Reading substitutions in a nanobody against a DUF4258 protein

The target is a bacterial DUF4258 domain-containing protein, possibly a single domain of it, with this sequence: MFEVIDFSVHLLLKIEILKSHDINISKEIIEDIVRFPDKIEMGYKGRQIAQKGFDETHVLRVIYETKPEKILVITVYPGRRSRYEKD

The binder is a 123-residue nanobody (VHH), which starts as: QLQLVETGGGLVKPGGSLRLSCVVSGFSIFLYTMAWVRQAPGKELEWVSSIISVEGITYYEDSVKGRFTISTDNAKNTLYLQMSSLKPEDTAVYYCARTPFFGTRDVSDFDHWGQGTQVTVSS

Predicted structure:
Amino acid sequence: MFEVIDFSVHLLLKIEILKSHDINISKEIIEDIVRFPDKIEMGYKGRQIAQKGFDETHVLRVIYETKPEKILVITVYPGRRSRYEKD
Amino acid sequence: QLQLVETGGGLVKPGGSLRLSCVVSGFSIFLYTMAWVRQAPGKELEWVSSIISVEGITYYEDSVKGRFTISTDNAKNTLYLQMSSLKPEDTAVYYCARTPFFGTRDVSDFDHWGQGTQVTVSS
Repeated sequence: MFEVIDFSVHLLLKIEILKSHDINISKEIIEDIVRFPDKIEMGYKGRQIAQKGFDETHVLRVIYETKPEKILVITVYPGRRSRYEKD
Repeated sequence: QLQLVETGGGLVKPGGSLRLSCVVSGFSIFLYTMAWVRQAPGKELEWVSSIISVEGITYYEDSVKGRFTISTDNAKNTLYLQMSSLKPEDTAVYYCARTPFFGTRDVSDFDHWGQGTQVTVSS
């Protein structure tokens, strides 16, 4: 079955905010992170956090929920590699 | 125009309590990580606490854990810091600040700051 990836209103607003901080991410980048993460962690209230490298100093952390028929992406944050990557 | 305005500072005896407020205009605190950062006399800026209200996640510096509680009222676009069991070493100017980053303690990641409010813990 193909997974459907939907974006919350909060995520779409967050993309625009990050753009104003010179962090330019697209829906395609977020989808790639959800499908092919470097790692996945459990988040708040059963949400998943998919993480993938973004640039030399940052990773992106994508918080999502798995629903019966889709993945709903809730939000995205940049994080410092030194805090979120080992090795 | 962006404004972060801290209030609630003052003089308090050791063991006392204070509640700081940061009223924000020009952006929604719901969409950012909000933080309290303090500077004691002659010291560097020290990150105190952060909140990511959309995720219900809070972080605290070790020395304030269990004594301070960060919270928001998103309808009022206001950030709070409830301080209890205050000690003389908590004496500082307390700033509220914002960042788009998740989980950072690095004060260089905060892009907008308030003017600060003085907290003095003394007999």

The target site combines helical residues, including His10, Lys14, Ile17, Leu18 and His21, with strand residues such as Arg61, Ile63, Thr75 and the stretch from Tyr77 to Arg80. All structures and outcomes here come from computer prediction, and none has been measured. Each mutant alters the binder's recognition loops, CDR1 to CDR3, and is compared with the parent, the best design so far. The first parent cannot be placed on the target with confidence.

Would you classify Pro100Arg, in CDR3, as affinity-enhancing, affinity-reducing or neutral?

Prediction: affinity-reducing. A compact ring that restrains the backbone gives way to a long, positive side chain. Neither design has a reliable placement, so contacts cannot explain the decline. Pro100 stays.

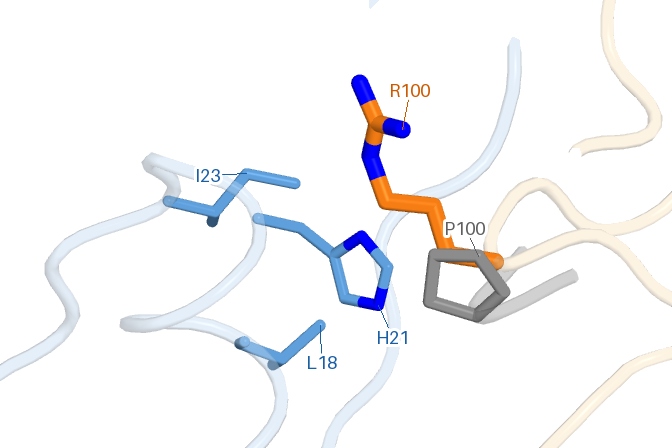
Pro100Arg, with the old side chain in gray, the new one in orange, and target Leu18, His21 and Ile23 in blue. The close-ups each come from a single predicted structure, whose polar contacts are dashed; a bond that most other predictions lack is treated as absent in the text.

What does Glu55Met, in CDR2, do to recognition of the target?

Prediction: recognition suffers. Methionine keeps roughly the length of glutamate but removes its charge. The binding geometry remains too uncertain to show why this hurts, and the parent stands.

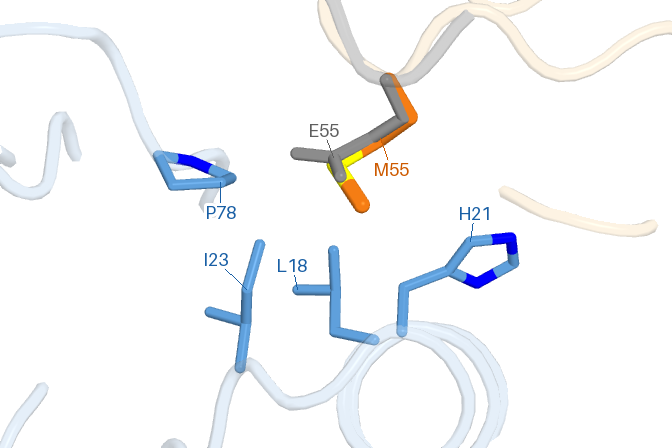
Glu55Met with target Leu18, His21, Ile23 and Pro78, the parent laid onto the mutant's pose.

Is the effect of Tyr32Lys on affinity positive, negative or null?

Prediction: negative. This CDR1 position trades an aromatic ring for a flexible, positive chain. Neither complex is dependable enough to reveal a cause, and Tyr32 remains.

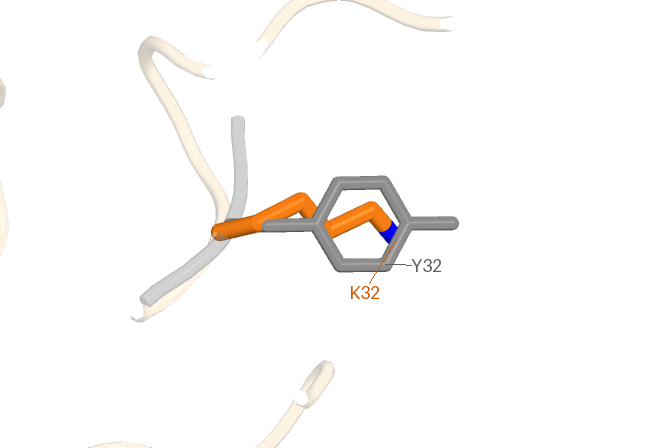
Tyr32Lys, the parent laid onto the mutant's pose, with no target residue near enough to draw.

Would you expect Glu55Val to loosen the binder's hold?

Prediction: yes, it loosens. Valine makes the side chain short, branched and nonpolar. There are still no trustworthy contacts to interpret, and the mutant is set aside.

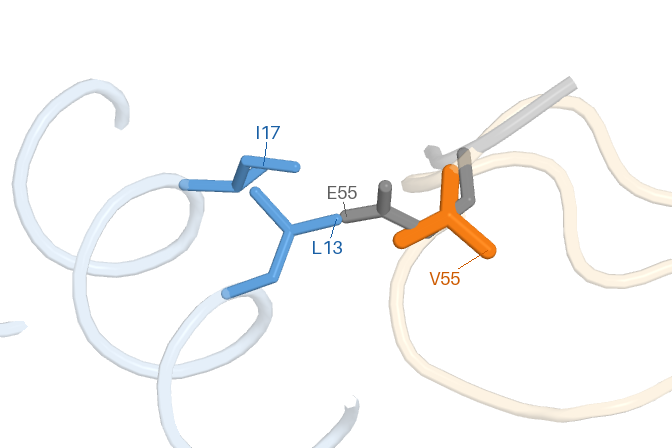
Glu55Val with target Leu13 and Ile17, the parent laid onto the mutant's pose.

After Glu55Ile, how well does the nanobody bind?

Prediction: probably less well than before. Its placement is again unresolved. Methionine, valine and isoleucine all fall below glutamate, suggesting that hydrophobic side chains do not suit position 55. The parent is unchanged.

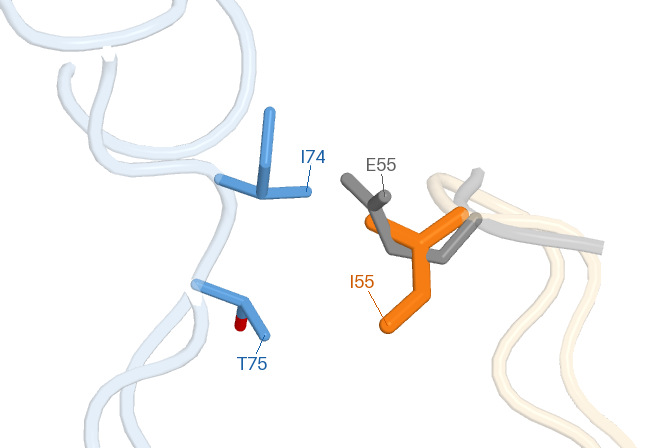
Glu55Ile with target Ile74 and Thr75, the parent laid onto the mutant's pose.

Is Glu55Asp affinity-enhancing, affinity-reducing or neutral?

Prediction: affinity-enhancing. The binder now takes up a defined position, with Asp55 lightly brushing target Tyr44, Ile49, Arg61 and Ile63. Aspartate keeps the negative charge on a chain one carbon shorter. A compact acid may fit better beside Arg61, though such faint contacts explain the gain only in part. This mutant becomes the parent.

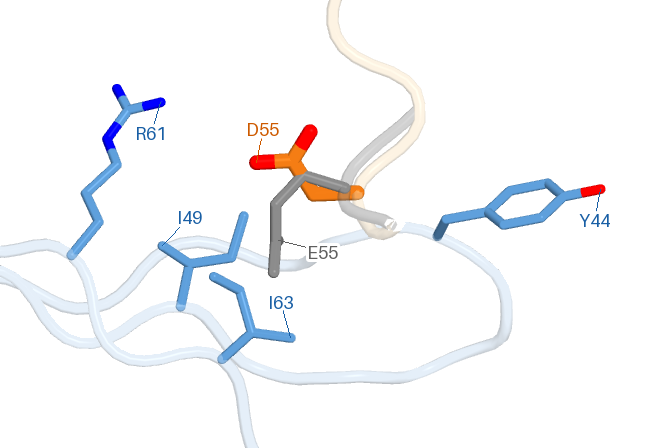
Glu55Asp with target Tyr44, Ile49, Arg61 and Ile63, the earlier binder laid onto the mutant's pose.

How does Arg105Asp, in CDR3, affect recognition?

Prediction: recognition suffers. Binder Arg105 lies near target Arg83, so reversing its charge might seem to turn repulsion into attraction. Instead, the mutant can no longer be placed reliably. That one pair of like charges does not explain the result, and Arg105 is retained.

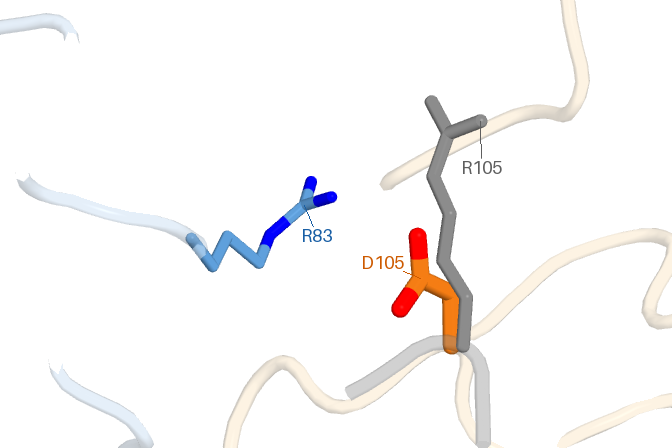
Arg105Asp with target Arg83, the mutant laid onto the parent's pose.

Does Asp55Tyr have a positive, negative or null effect on affinity?

Prediction: strongly negative. The light contacts with target Tyr44, Ile49, Arg61 and Ile63 give way to an uncertain binding mode. Tyrosine adds bulk and removes the charge near Arg61, and either could be responsible. Asp55 stays.

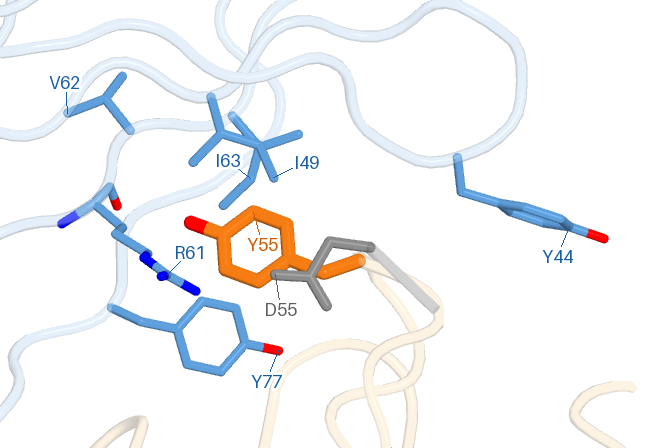
Asp55Tyr with target Tyr44, Ile49, Arg61, Val62, Ile63 and Tyr77, the mutant laid onto the parent's pose.

Would Tyr32Phe together with Asp111Asn loosen the hold?

Prediction: yes, it loosens greatly. In the parent, Tyr32 rests against target Ile17, and Asp111 in CDR3 hydrogen-bonds to target His21. The mutant loses only a hydroxyl and a negative charge, yet has no dependable placement. The damage cannot be assigned to either substitution alone, and both are dropped.

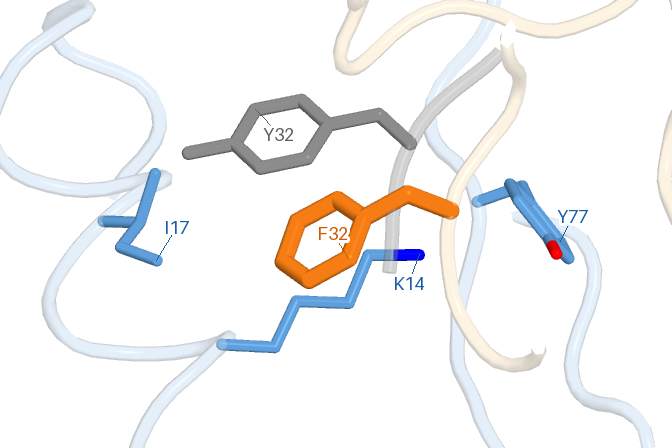
Tyr32Phe with target Lys14, Ile17 and Tyr77.

How well does the nanobody bind after Asp109Glu?

Prediction: probably about as well as before. Asp109 in CDR3 forms a salt bridge with target Arg80. The longer glutamate keeps it, packs against Arg80 and also pairs with target Arg83. The cost of ordering a more flexible chain may offset these additions. The parent keeps Asp109.

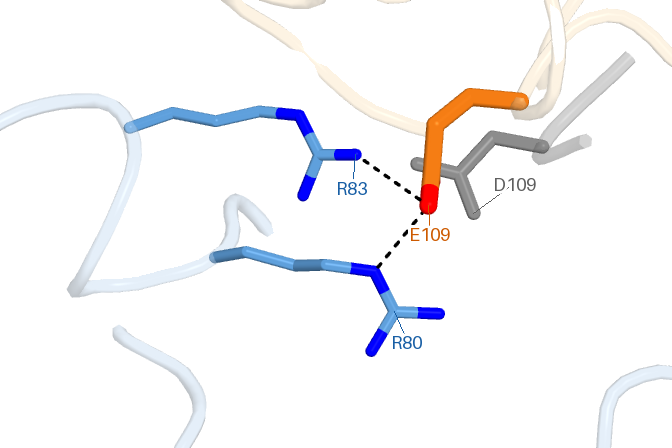
Asp109Glu with target Arg80 and Arg83.

Would you call Phe101Gly affinity-enhancing, affinity-reducing or neutral?

Prediction: sharply affinity-reducing. The ring of Phe101 in CDR3 nestles among target Ile23, His58, Pro78 and Arg80. Glycine removes that packing surface and frees the backbone, which probably explains why the binder loses its defined position. Phe101 is kept.

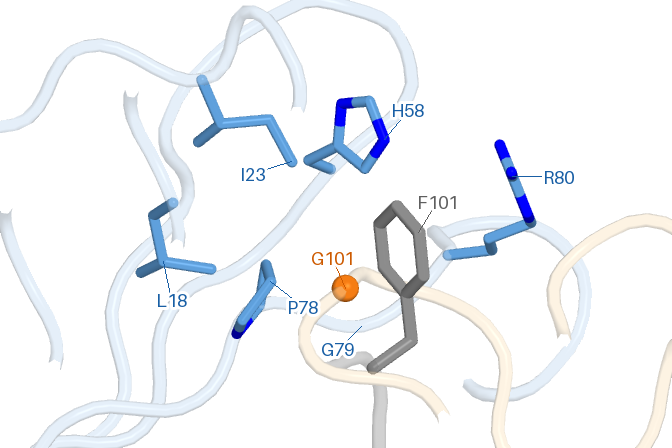
Phe101Gly with target Leu18, Ile23, His58, Pro78, Gly79 and Arg80, the mutant laid onto the parent's pose.

What happens to recognition when Asp55Asn is combined with Phe101Trp?

Prediction: recognition suffers badly. Asparagine removes the charge near target Arg61, while tryptophan puts a larger ring where phenylalanine meets target Ile23, His58, Pro78 and Arg80. No reliable complex emerges. Lost charge, crowding or both could be at work, and neither substitution is carried forward.

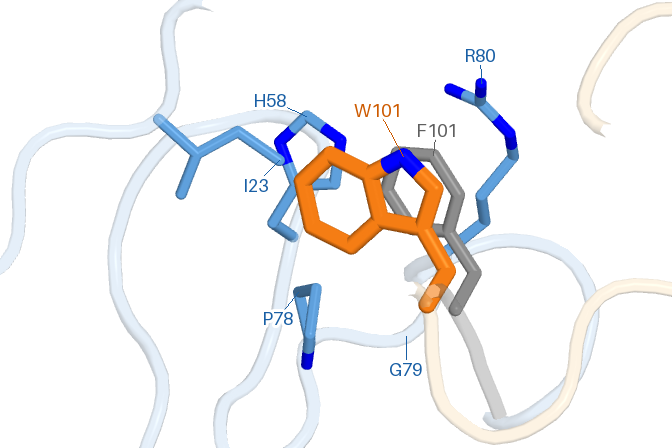
Phe101Trp with target Ile23, His58, Pro78, Gly79 and Arg80, the mutant laid onto the parent's pose.

Is the effect of Phe102Thr on affinity positive, negative or null?

Prediction: essentially null. Phe102 in CDR3 lies against target Val59, Arg61, Tyr77, Pro78, Gly79 and Tyr84. Threonine packs only against Tyr77 and Tyr84, but preserves the main-chain hydrogen bond with Pro78 and adds a hydrogen bond to Tyr84. Elsewhere, binder Phe30 and Val54 gain contacts with target His10, and binder Tyr32 replaces Asp111 as a hydrogen-bond partner of target His21. These gains may balance the lost packing. Phe102 stays.

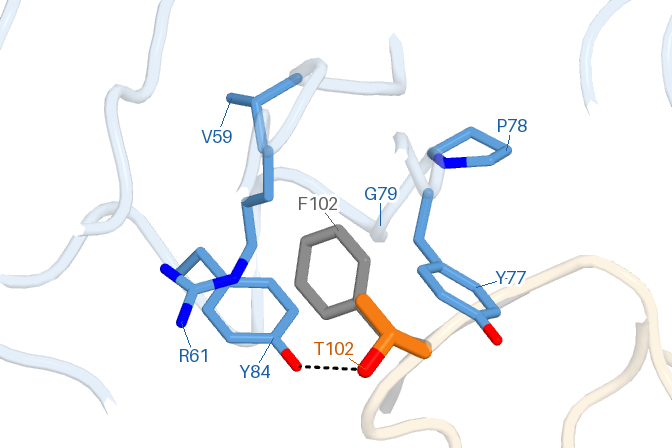
Phe102Thr with target Val59, Arg61, Tyr77, Pro78, Gly79 and Tyr84.

Would you expect Phe30Asp, in CDR1, to loosen the hold?

Prediction: no, it tightens it. Phenylalanine packs against target His10 and Ile74. Aspartate exchanges this for backbone and side-chain hydrogen bonds to His10, keeping a backbone hydrogen bond to target Tyr77. A small polar partner seems to suit this histidine, although other contacts shift too: binder Asp55 gains a main-chain bond with target Tyr44, Phe101 reaches target Gly79, and Asp111 loses its bond to target His21. This mutant becomes the parent.

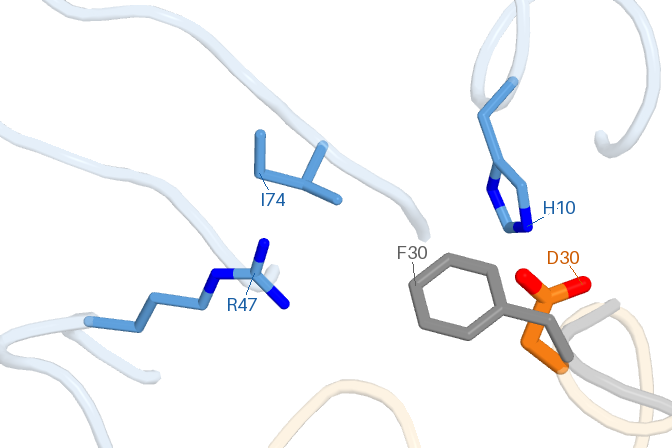
Phe30Asp with target His10, Arg47 and Ile74.

After Pro100Trp, how well does the nanobody bind?

Prediction: probably far less well than before. Proline packs only against target His21, whereas tryptophan also reaches Leu18, Ile23 and Pro78. However, binder Asp30, Leu31 and Asp55 lose backbone hydrogen bonds to target Tyr77, Lys14 and Tyr44, respectively. The bulky ring may win local contact by displacing the other loops. The parent stands.

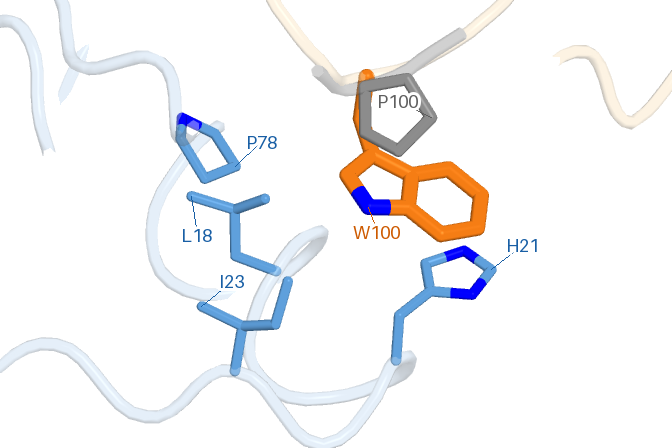
Pro100Trp with target Leu18, His21, Ile23 and Pro78.

Should Pro100Ile be classed as affinity-enhancing, affinity-reducing or neutral?

Prediction: affinity-enhancing. Isoleucine extends the packing from target His21 to Leu18 and Pro78, and binder Asp111 regains its hydrogen bond to His21. It appears to fill this largely nonpolar patch better than proline, without the charge of arginine or the bulk of tryptophan. Ile100 is carried forward.

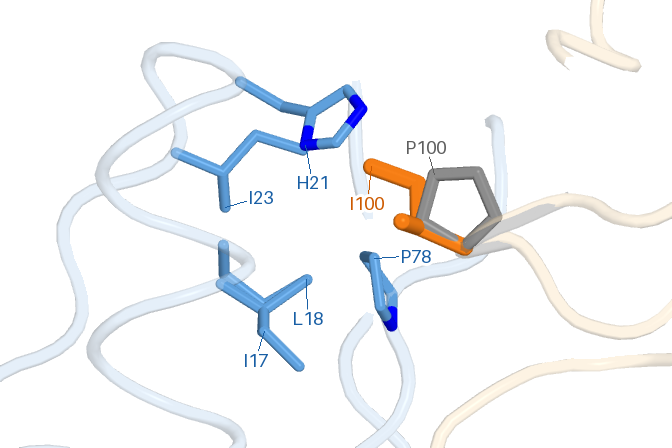
Pro100Ile with target Ile17, Leu18, His21, Ile23 and Pro78.

How do Tyr32Arg and Ile52Tyr together affect recognition?

Prediction: recognition improves. Arg32 leans on target Ile17, as tyrosine does in the parent. In CDR2, Tyr52 keeps isoleucine's contact with target Tyr77, adds packing against Thr75, and hydrogen-bonds to Lys14 and Thr75. Binder Leu31 and Val54 gain packing with target Lys14 and Ile63, respectively, and Asp55 gains a hydrogen bond to target Tyr77. Tyrosine's ability to both pack and hydrogen-bond may help, but neither substitution is tested alone. Both join the parent.

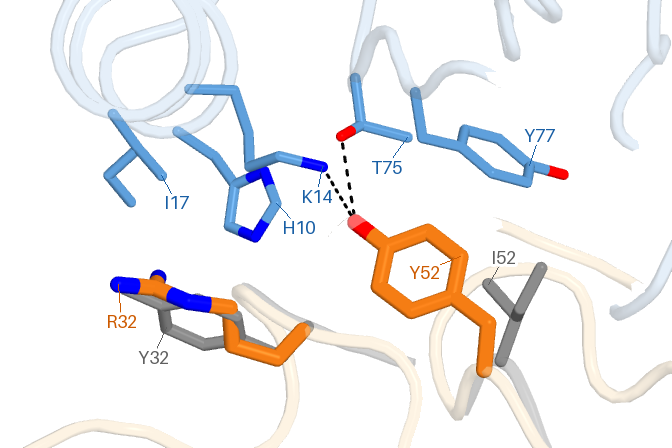
Ile52Tyr and Tyr32Arg with target His10, Lys14, Ile17, Thr75 and Tyr77.

Is Phe101Ile positive, negative or null for affinity?

Prediction: strongly negative. Phenylalanine packs against target Ile23, His58, Pro78, Gly79 and Arg80, while isoleucine merely grazes His58, Pro78 and Arg80. Binder Asp30 loses its backbone hydrogen bond to target His10, Leu31 its packing with Lys14, and Tyr59 its hydrogen bond to Arg61. New contacts from binder Tyr59 to target Arg83 and from Phe102 to target Arg80 do not compensate. The spot seems to need phenylalanine's shape as well as its hydrophobicity, and Phe101 stays.

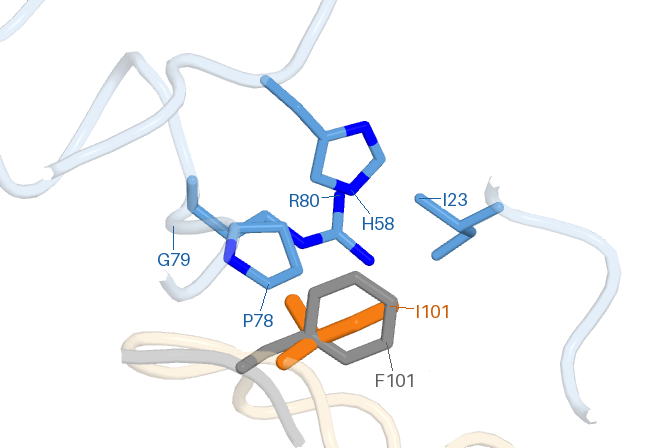
Phe101Ile with target Ile23, His58, Pro78, Gly79 and Arg80.

The best design carries Phe30Asp, Tyr32Arg, Ile52Tyr, Glu55Asp and Pro100Ile. It ranks far above the start and has a confidently predicted interface. Its sequence is: QLQLVETGGGLVKPGGSLRLSCVVSGFSIDLRTMAWVRQAPGKELEWVSSIYSVDGITYYEDSVKGRFTISTDNAKNTLYLQMSSLKPEDTAVYYCARTIFFGTRDVSDFDHWGQGTQVTVSS

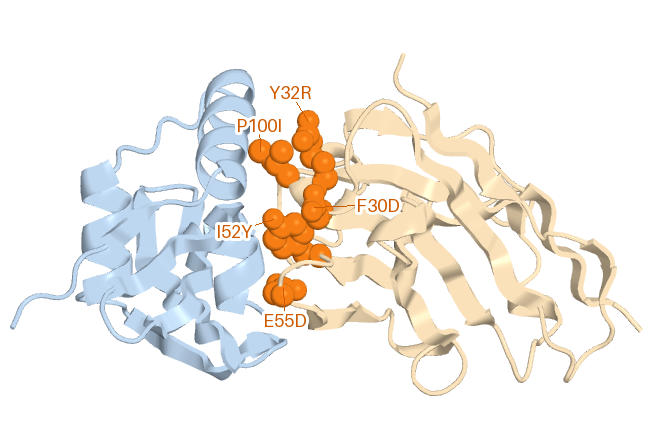
The final complex, with the target in pale blue, the binder in pale orange and the side chains that differ from the start as orange spheres.

In CDR3, the predictions favor a medium-sized aliphatic residue at 100, against target Leu18, His21 and Pro78, and phenylalanine at 101, among target Ile23, His58 and Pro78 to Arg80. Position 102 accepts phenylalanine or threonine, both of which keep the main-chain bond with target Pro78. Binder Arg105 pairs with target Asp87 in the final complex, and either acid at 109 can pair with target Arg80.

In CDR2, they favor a short acid at 55, which ends up forming a salt bridge with target Arg61 and a hydrogen bond to Tyr77. Binder Val54 adds packing, and Tyr59 also hydrogen-bonds to target Arg61. Tyr52, spanning target Lys14 and Thr75, is favored in combination with Arg32. In CDR1, they favor aspartate at 30 beside target His10, with Leu31 and Arg32 lying against the helix around target Ile17.

The predictions argue against hydrophobic or larger residues at 55, arginine or tryptophan at 100, removing the ring at 101 and reversing the charge at 105. Overall, they favor side chains sized to fit their own patch while leaving all three loops seated on the target.